Designing a minibinder for a bacterial DUF427 domain-containing protein

The binder covers an exposed strand of this bacterial DUF427 domain-containing protein and the loop after it, where valine, proline and tryptophan form a nonpolar patch bordered by charged residues.

Target sequence: MIRAVWNGTVVAETPRTVRVEGNHYFPPDSVRRDFFLDSATKSVCPWKGLAHYYTLTVNGDVNPDAAWDYPKPSPLARRIKNHVAFWNGVEIQGEPEGPRRGLADRLPAWLGGRQ

Starting binder, 71 residues: QKEEKFERMLRRFERFLENMSPESLDEILEAFENAQRGGGEARLYFYRPGASPEMQREMESILEYYRRKRR

The two are predicted to dock like this:
């Protein structure tokens, strides 16, 4: 299992992520939405499109803009549609499960946690 | 060099905007307008929060061009 952990709490967990540009993208159904608040922050990527940001709240602690996804990605990024990536102190832990890993699975987890 | 990579990224962004659907472009332009109001919490960053001020300024100039062109 691969886990996103912040403030001692698992906020997402999945047997496999999609790796893009060194980040782990968690399937939309693998995140614990109870910890997520919408943010007014956005960014635009020249090939993925418009990213929407979320603030994590865990046991009264707040990590502003710690997660993002692409609800309407460009066609080139459709495989990460609605997948959630993390940064800003969110740690990626664990190992993937299942068949053969892709090339991106070789990247260190700490590189995958940065944008 | 870094500046050459910066210029290529800006050209890639321009082509990205030119080739996207009107609906998707409208969404980006709306996010840009919301960030420009100044009174709210909305922010629009190029690529990621904390990108260089120069990159941010150039992105805004490109978006302003497309906003005028689309209106």
């Amino acid at each position: 299992m691969i886990r996103a952990v912040w403030n001692g709490t698992v906020v997402a967990e999945t047997p496999r992520t999609v790796r893009v540009e060194g980040n782990h993208y968690f399937p939309p159904d693998s995140v614990r939405r109870d910890f997520f608040l919408d943010s007014a922050t956005k960014s635009v990527c020249p090939w993925k499109g418009l990213a929407h940001y979320y603030t994590l709240t865990v046991n009264g602690d707040v990590n502003p803009d710690a997660a993002w996804d692409y609800p309407k990605p460009s066609p080139l990024a459709r495989r990460i549609k609605n997948h959630v990536a993390f940064w800003n102190g969110v740690e990626i832990q664990g190992e993937p499960e299942g068949p053969r890993r892709g090339l991106a699975d070789r990247l260190p987890a700490w590189l995958g946690g940065r944008q | 060099q870094k500046e050459e990579k910066f210029e290529r990224m800006l050209r890639r962004f321009e082509r990205f905007l030119e080739n996207m659907s009107p609906e998707s472009l409208d969404e980006i332009l709306e996010a840009f307008e919301n960030a420009q109001r100044g009174g709210g919490e909305a922010r629009l960053y190029f690529y990621r929060p904390g990108a260089s001020p120069e990159m941010q300024r150039e992105m805004e100039s490109i978006l302003e061009y497309y906003r005028r062109k689309r209106r």

The binder pairs its own strand with the backbone of target Lys42 and Val44, while its helices cover the patch. All structures here are computer models, and all effects on binding are predicted from them, not measured. Each mutant is made from, and compared with, the template, the best design so far.

Is predicted binding enhanced by F16R, L44Q, F46L and R48H? Binder Phe16 covers target Pro46 and Trp47, Leu44 lies against the target strand, Phe46 meets target Pro46, and Arg48 grazes target Tyr53.

Result: No, greatly diminished. No reliable complex emerges, perhaps because polar side chains replace nonpolar packing.

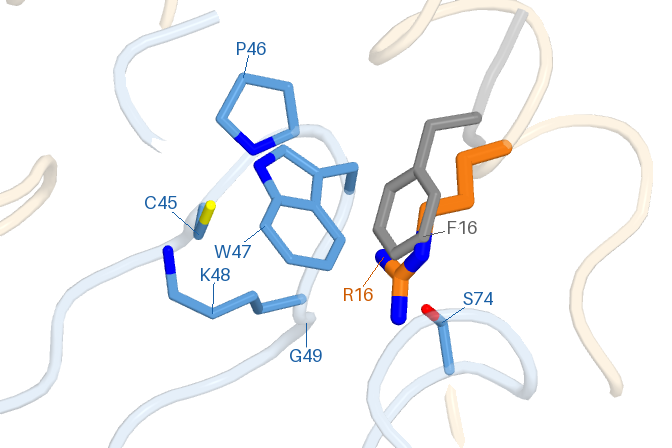
F16R beside target Pro46 and Trp47, with the old side chain gray, the new one orange and target residues blue. These views use one predicted model apiece and draw its polar contacts as dashes; a bond that most other predictions lack is treated as absent in the text.

Do K2R, L44F, Y47D and R48E help or hurt predicted binding? Binder Tyr47 hydrogen-bonds to target Glu21, Leu44 and Arg48 border target Ser43, and Lys2 has no lasting contact.

Result: They hurt badly. The binder finds no convincing position, leaving the cause unclear.

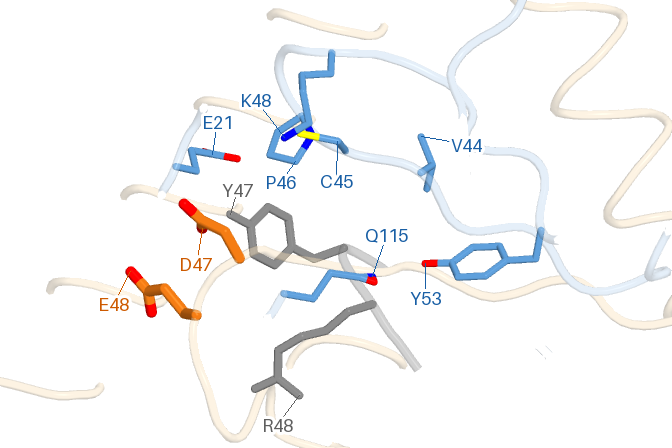
Y47D and R48E, overlaid on the earlier pose, near target Glu21, Lys48 and Tyr53.

If we make F16M, R43K, L44F and Y47D, do we lose predicted affinity? Binder Phe16 covers the target loop, while Arg43, Leu44 and Tyr47 line the target strand.

Result: No, we gain it, and this becomes the template. Met16 keeps the loop contacts, Lys43 adds target Thr41, Phe44 reaches target Val44, and Asp47 retains the backbone bond to that valine. The previous mutant shares L44F and Y47D, which casts suspicion on its R48E.

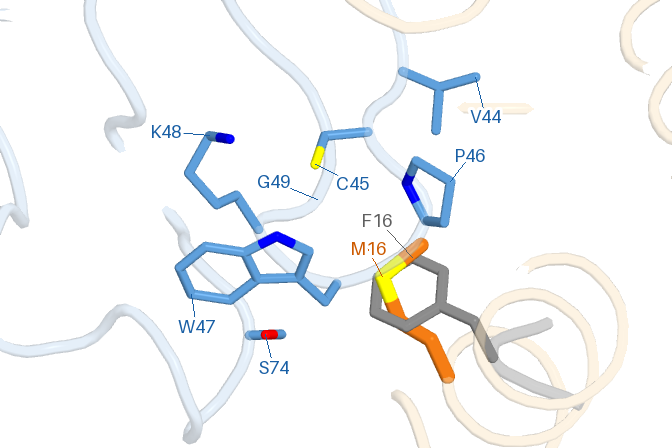
F16M against target Pro46, Trp47, Gly49 and Ser74.

Is modelled binding enhanced by Y45K and G50Y? Binder Tyr45 pairs with the target strand and rests on its Thr41; Gly50 has no regular partner.

Result: No, diminished. Tyr50 hydrogen-bonds to target Glu21 and Trp47, and Lys45 stays paired, but some packing on target Lys42 and Val44 disappears. These mixed contacts do not clearly explain the decline.

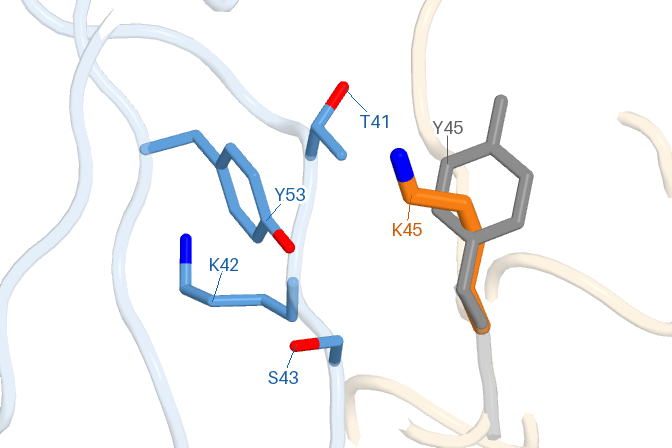
Y45K beside target Thr41 and Ser43.

Do M16Q, A31K, E41K and K43I help or hurt computed affinity? Binder Met16 covers the target loop; Ala31, Glu41 and Lys43 adjoin target Lys42, Ala40 and Thr41, respectively.

Result: They hurt greatly, with no dependable docking. Lys31 may repel target Lys42, and glutamine may be too polar for the loop.

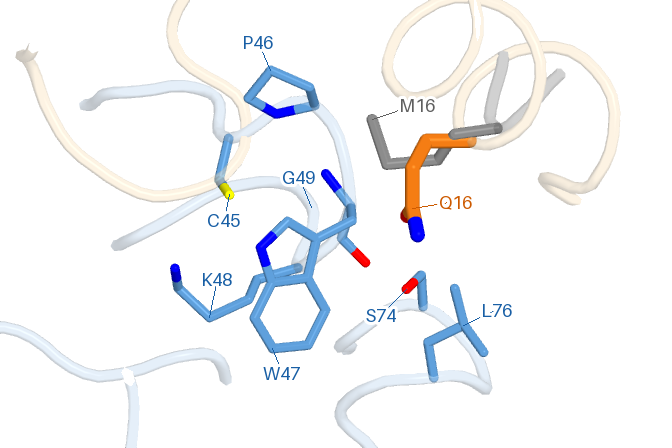
M16Q, overlaid on the earlier pose, near target Pro46 and Trp47.

If we make R12I and R48P, do we lose expected affinity? In the template, Arg12 leans on target Trp47 and Arg48 on target Trp68.

Result: Yes, it falls steeply. Ile12 keeps its partner, but Pro48 loses contact and the strand pairing slips by two residues. Proline's constrained backbone is a plausible cause.

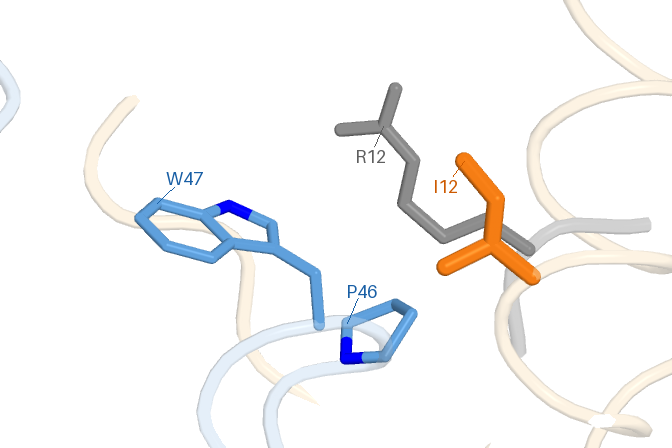
R12I beside target Pro46 and Trp47.

Is predicted binding enhanced by R12I, E41G, P49K and G50Y? Binder Arg12 touches target Trp47 and Glu41 brushes target Ala40; loop residues Pro49 and Gly50 hold no steady contact.

Result: Yes, enhanced, and all four are kept. Ile12 and Tyr50 both meet target Trp47, Tyr50 hydrogen-bonds to it and to target Glu21, and Lys49 rests against that glutamate. Binder Asp47 gains a salt bridge to target Lys48. Fuller coverage of the target loop probably contributes.

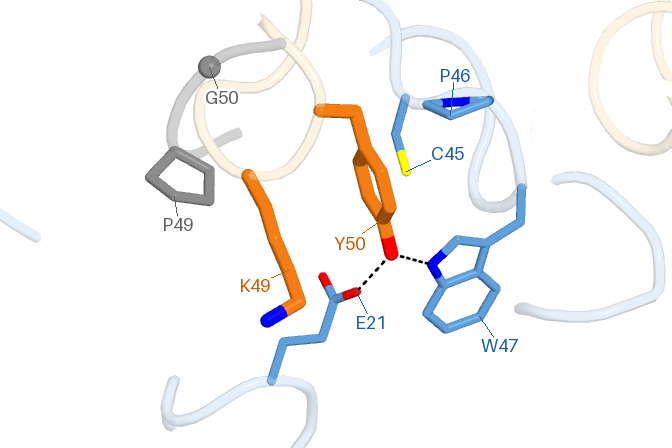
G50Y and P49K near target Glu21 and Trp47, with the old binder overlaid on the new pose.

Do A35G and Q56K help or hurt modelled binding? These residues, in the binder's second and third helices, have no stable target contact.

Result: They help, giving a new template. Neither new residue engages the target, though binder Met9 now reaches target Trp47 and Phe44 regains target Lys42. Any effect seems indirect.

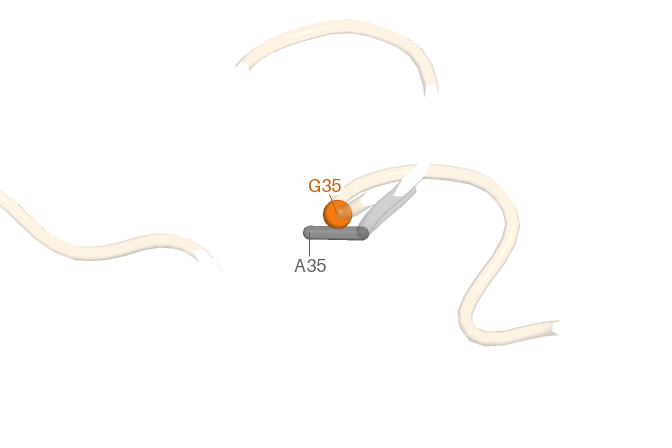
A35G, with no target residue near enough to draw.

If we make M16W and Y45I, do we lose predicted affinity? Binder Met16 fits against the target loop, and Tyr45 lies over target Thr41.

Result: Yes, it falls sharply, and no trustworthy complex forms. Tryptophan may be too bulky here, although Y45I could also matter.

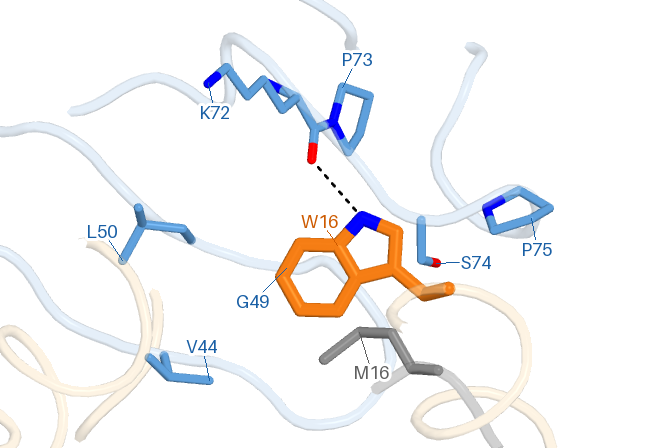
M16W near target Gly49, Leu50 and Ser74.

Is computed binding enhanced by F13I, E27A, Y45N and F46M? Binder Phe13 and Phe46 cover target Pro46 and Val44, Glu27 hydrogen-bonds to target His52, and Tyr45 joins the strand pairing.

Result: No, much diminished. The binder's placement becomes uncertain, possibly because losing three aromatic rings loosens both fold and interface.

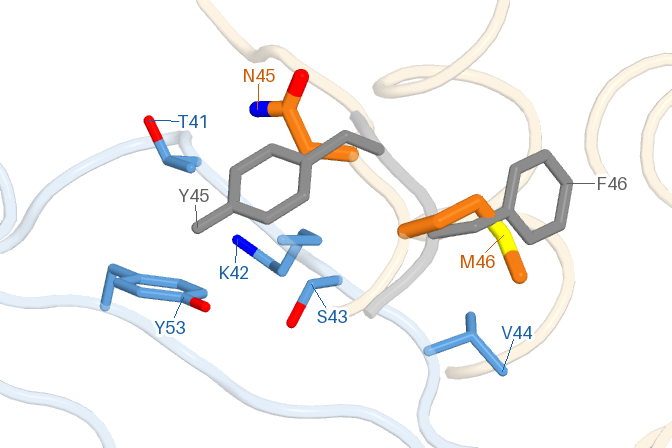
Y45N and F46M along target Thr41 to Val44.

Do F13M, I28F, F46M and D47N help or hurt predicted binding? Binder Phe13, Ile28 and Phe46 cover the nonpolar patch, and Asp47 pairs with target Lys48.

Result: They hurt severely, leaving no credible arrangement. Reshaped packing and the lost charge are both possible causes.

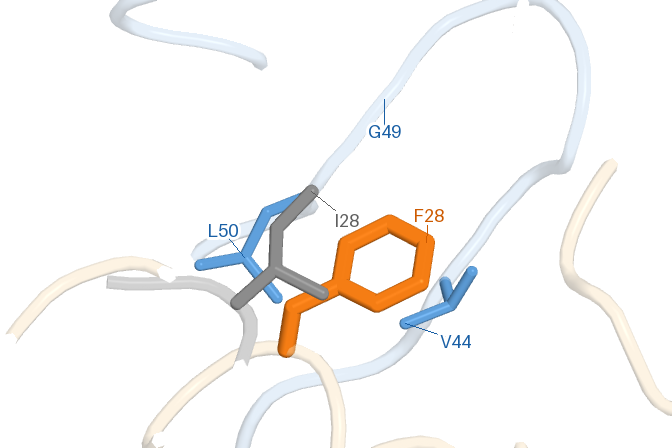
I28F beside target Val44 and Leu50.

If we make I28L, F44Y, D47P and Y50A, do we lose modelled affinity? Binder Ile28, Phe44 and Asp47 all contact target Val44, while Tyr50 links target Glu21 and Trp47.

Result: Yes, it drops a long way, without a reliable fit. Proline lacks a backbone hydrogen-bond donor and alanine lacks tyrosine's reach, so the binder loop may lose its grip.

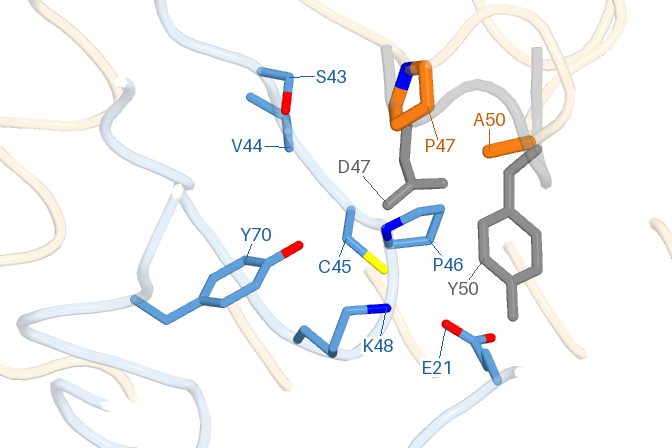
D47P and Y50A near target Glu21, Val44 and Lys48.

Is expected binding enhanced by A42S, K43S, D47N and K49R? Binder Ala42 skims target Ala40; Lys43, Asp47 and Lys49 engage target Thr41, Lys48 and Glu21, respectively.

Result: No, strongly diminished. The complex is left unresolved, perhaps through losing the salt bridge and shortening side chain 43.

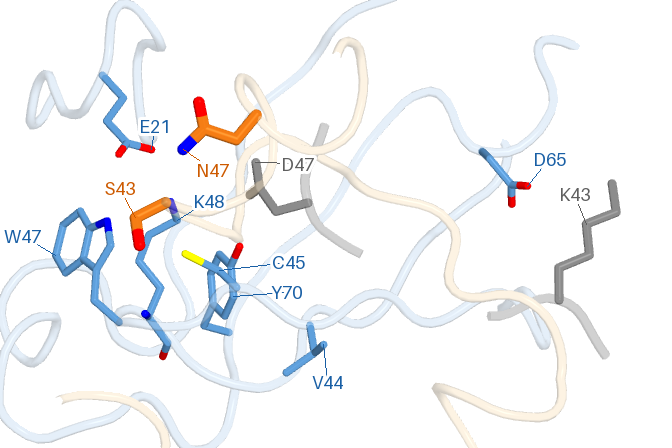
K43S and D47N, overlaid on the earlier pose, with target Glu21, Val44 and Lys48.

Do Q1S, S24A, E27D and Y45K help or hurt predicted affinity? Binder Gln1 has no steady partner, Ser24 grazes target Lys72, Glu27 meets target Leu50 and His52, and Tyr45 covers target Thr41.

Result: They help, and this becomes the template. Ala24 rests against target Lys72 and Asp27 forms a salt bridge with it, plausibly anchoring the second helix. Lys45 preserves the backbone pairing without a ring.

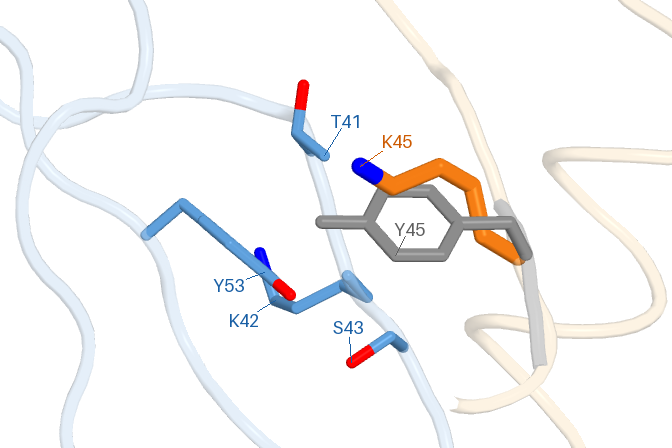
Y45K near target Thr41, Lys42 and Tyr53.

If we make E23L, I28L, G41V and K43A, do we lose computed affinity? Binder Glu23 and Gly41 lightly touch target Lys72 and Ala40, Ile28 covers target Val44 and Leu50, and Lys43 pairs with the backbone of target Lys42.

Result: Yes, it falls heavily. Leu23 engages target Lys72 and Leu28 keeps its partners, but Ala43 loses the backbone bond, suggesting that the strand pairing frays.

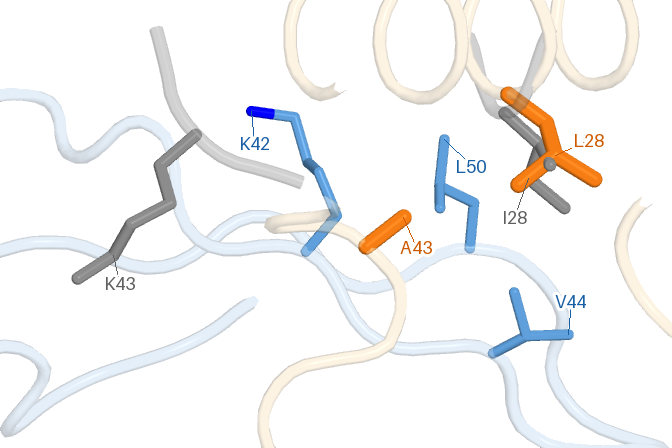
K43A and I28L near target Lys42, Val44 and Leu50, with the old binder overlaid on the new pose.

Is predicted binding enhanced by I12A, F13R, D27G and I28M? Binder Ile12, Phe13 and Ile28 cover the nonpolar patch, and Asp27 pairs with target Lys72.

Result: No, greatly diminished, with no convincing complex. Placing a charge against target Pro46 while removing a salt bridge is probably costly.

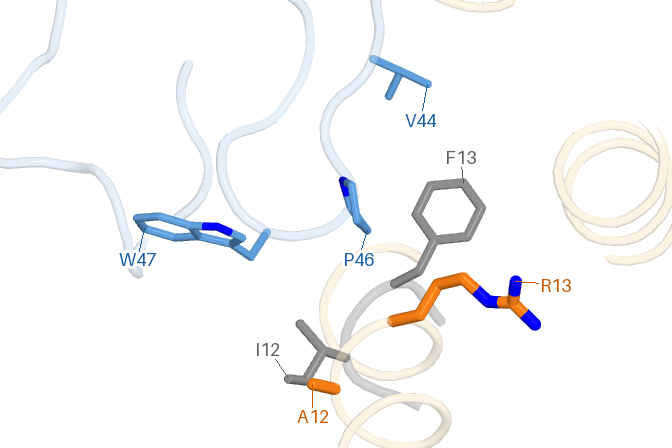
F13R and I12A, overlaid on the earlier pose, near target Pro46 and Trp47.

The best design is the template completed by Q1S, S24A, E27D and Y45K, and it is predicted to bind far better than the start.

Final sequence: SKEEKFERMLRIFERMLENMSPEALDDILEAFENGQRGGGGAKFKFDRKYASPEMKREMESILEYYRRKRR

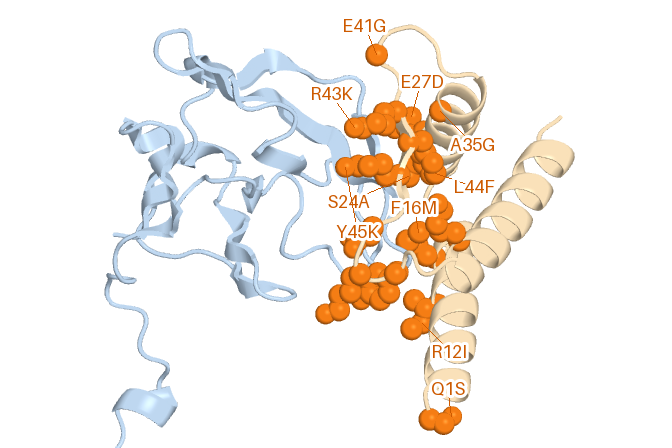
The final complex, with the target pale blue, the binder pale orange and side chains that differ from the start as orange spheres.

What does this target want from a binder? The changes always come in groups, so individual preferences are inferences. The predictions favor backbone pairing from binder positions 43, 45 and 47 to target Lys42 and Val44, with a long side chain at 43. They also favor nonpolar cover for target Val44, Pro46, Trp47 and Leu50, supplied by binder Ile12, Phe13, Met16, Ile28, Phe44 and Phe46. Around that patch they favor polar partners: binder Asp27 for target Lys72, Asp47 for target Lys48, and Lys49 and Tyr50 for target Glu21, with the tyrosine ring also covering the target loop.

The predictions disfavor mutants that put polar or very bulky residues at binder position 16, shorten side chain 43, introduce proline at 47 or 48, or replace binder Phe13, Ile28, Phe46 or Arg48.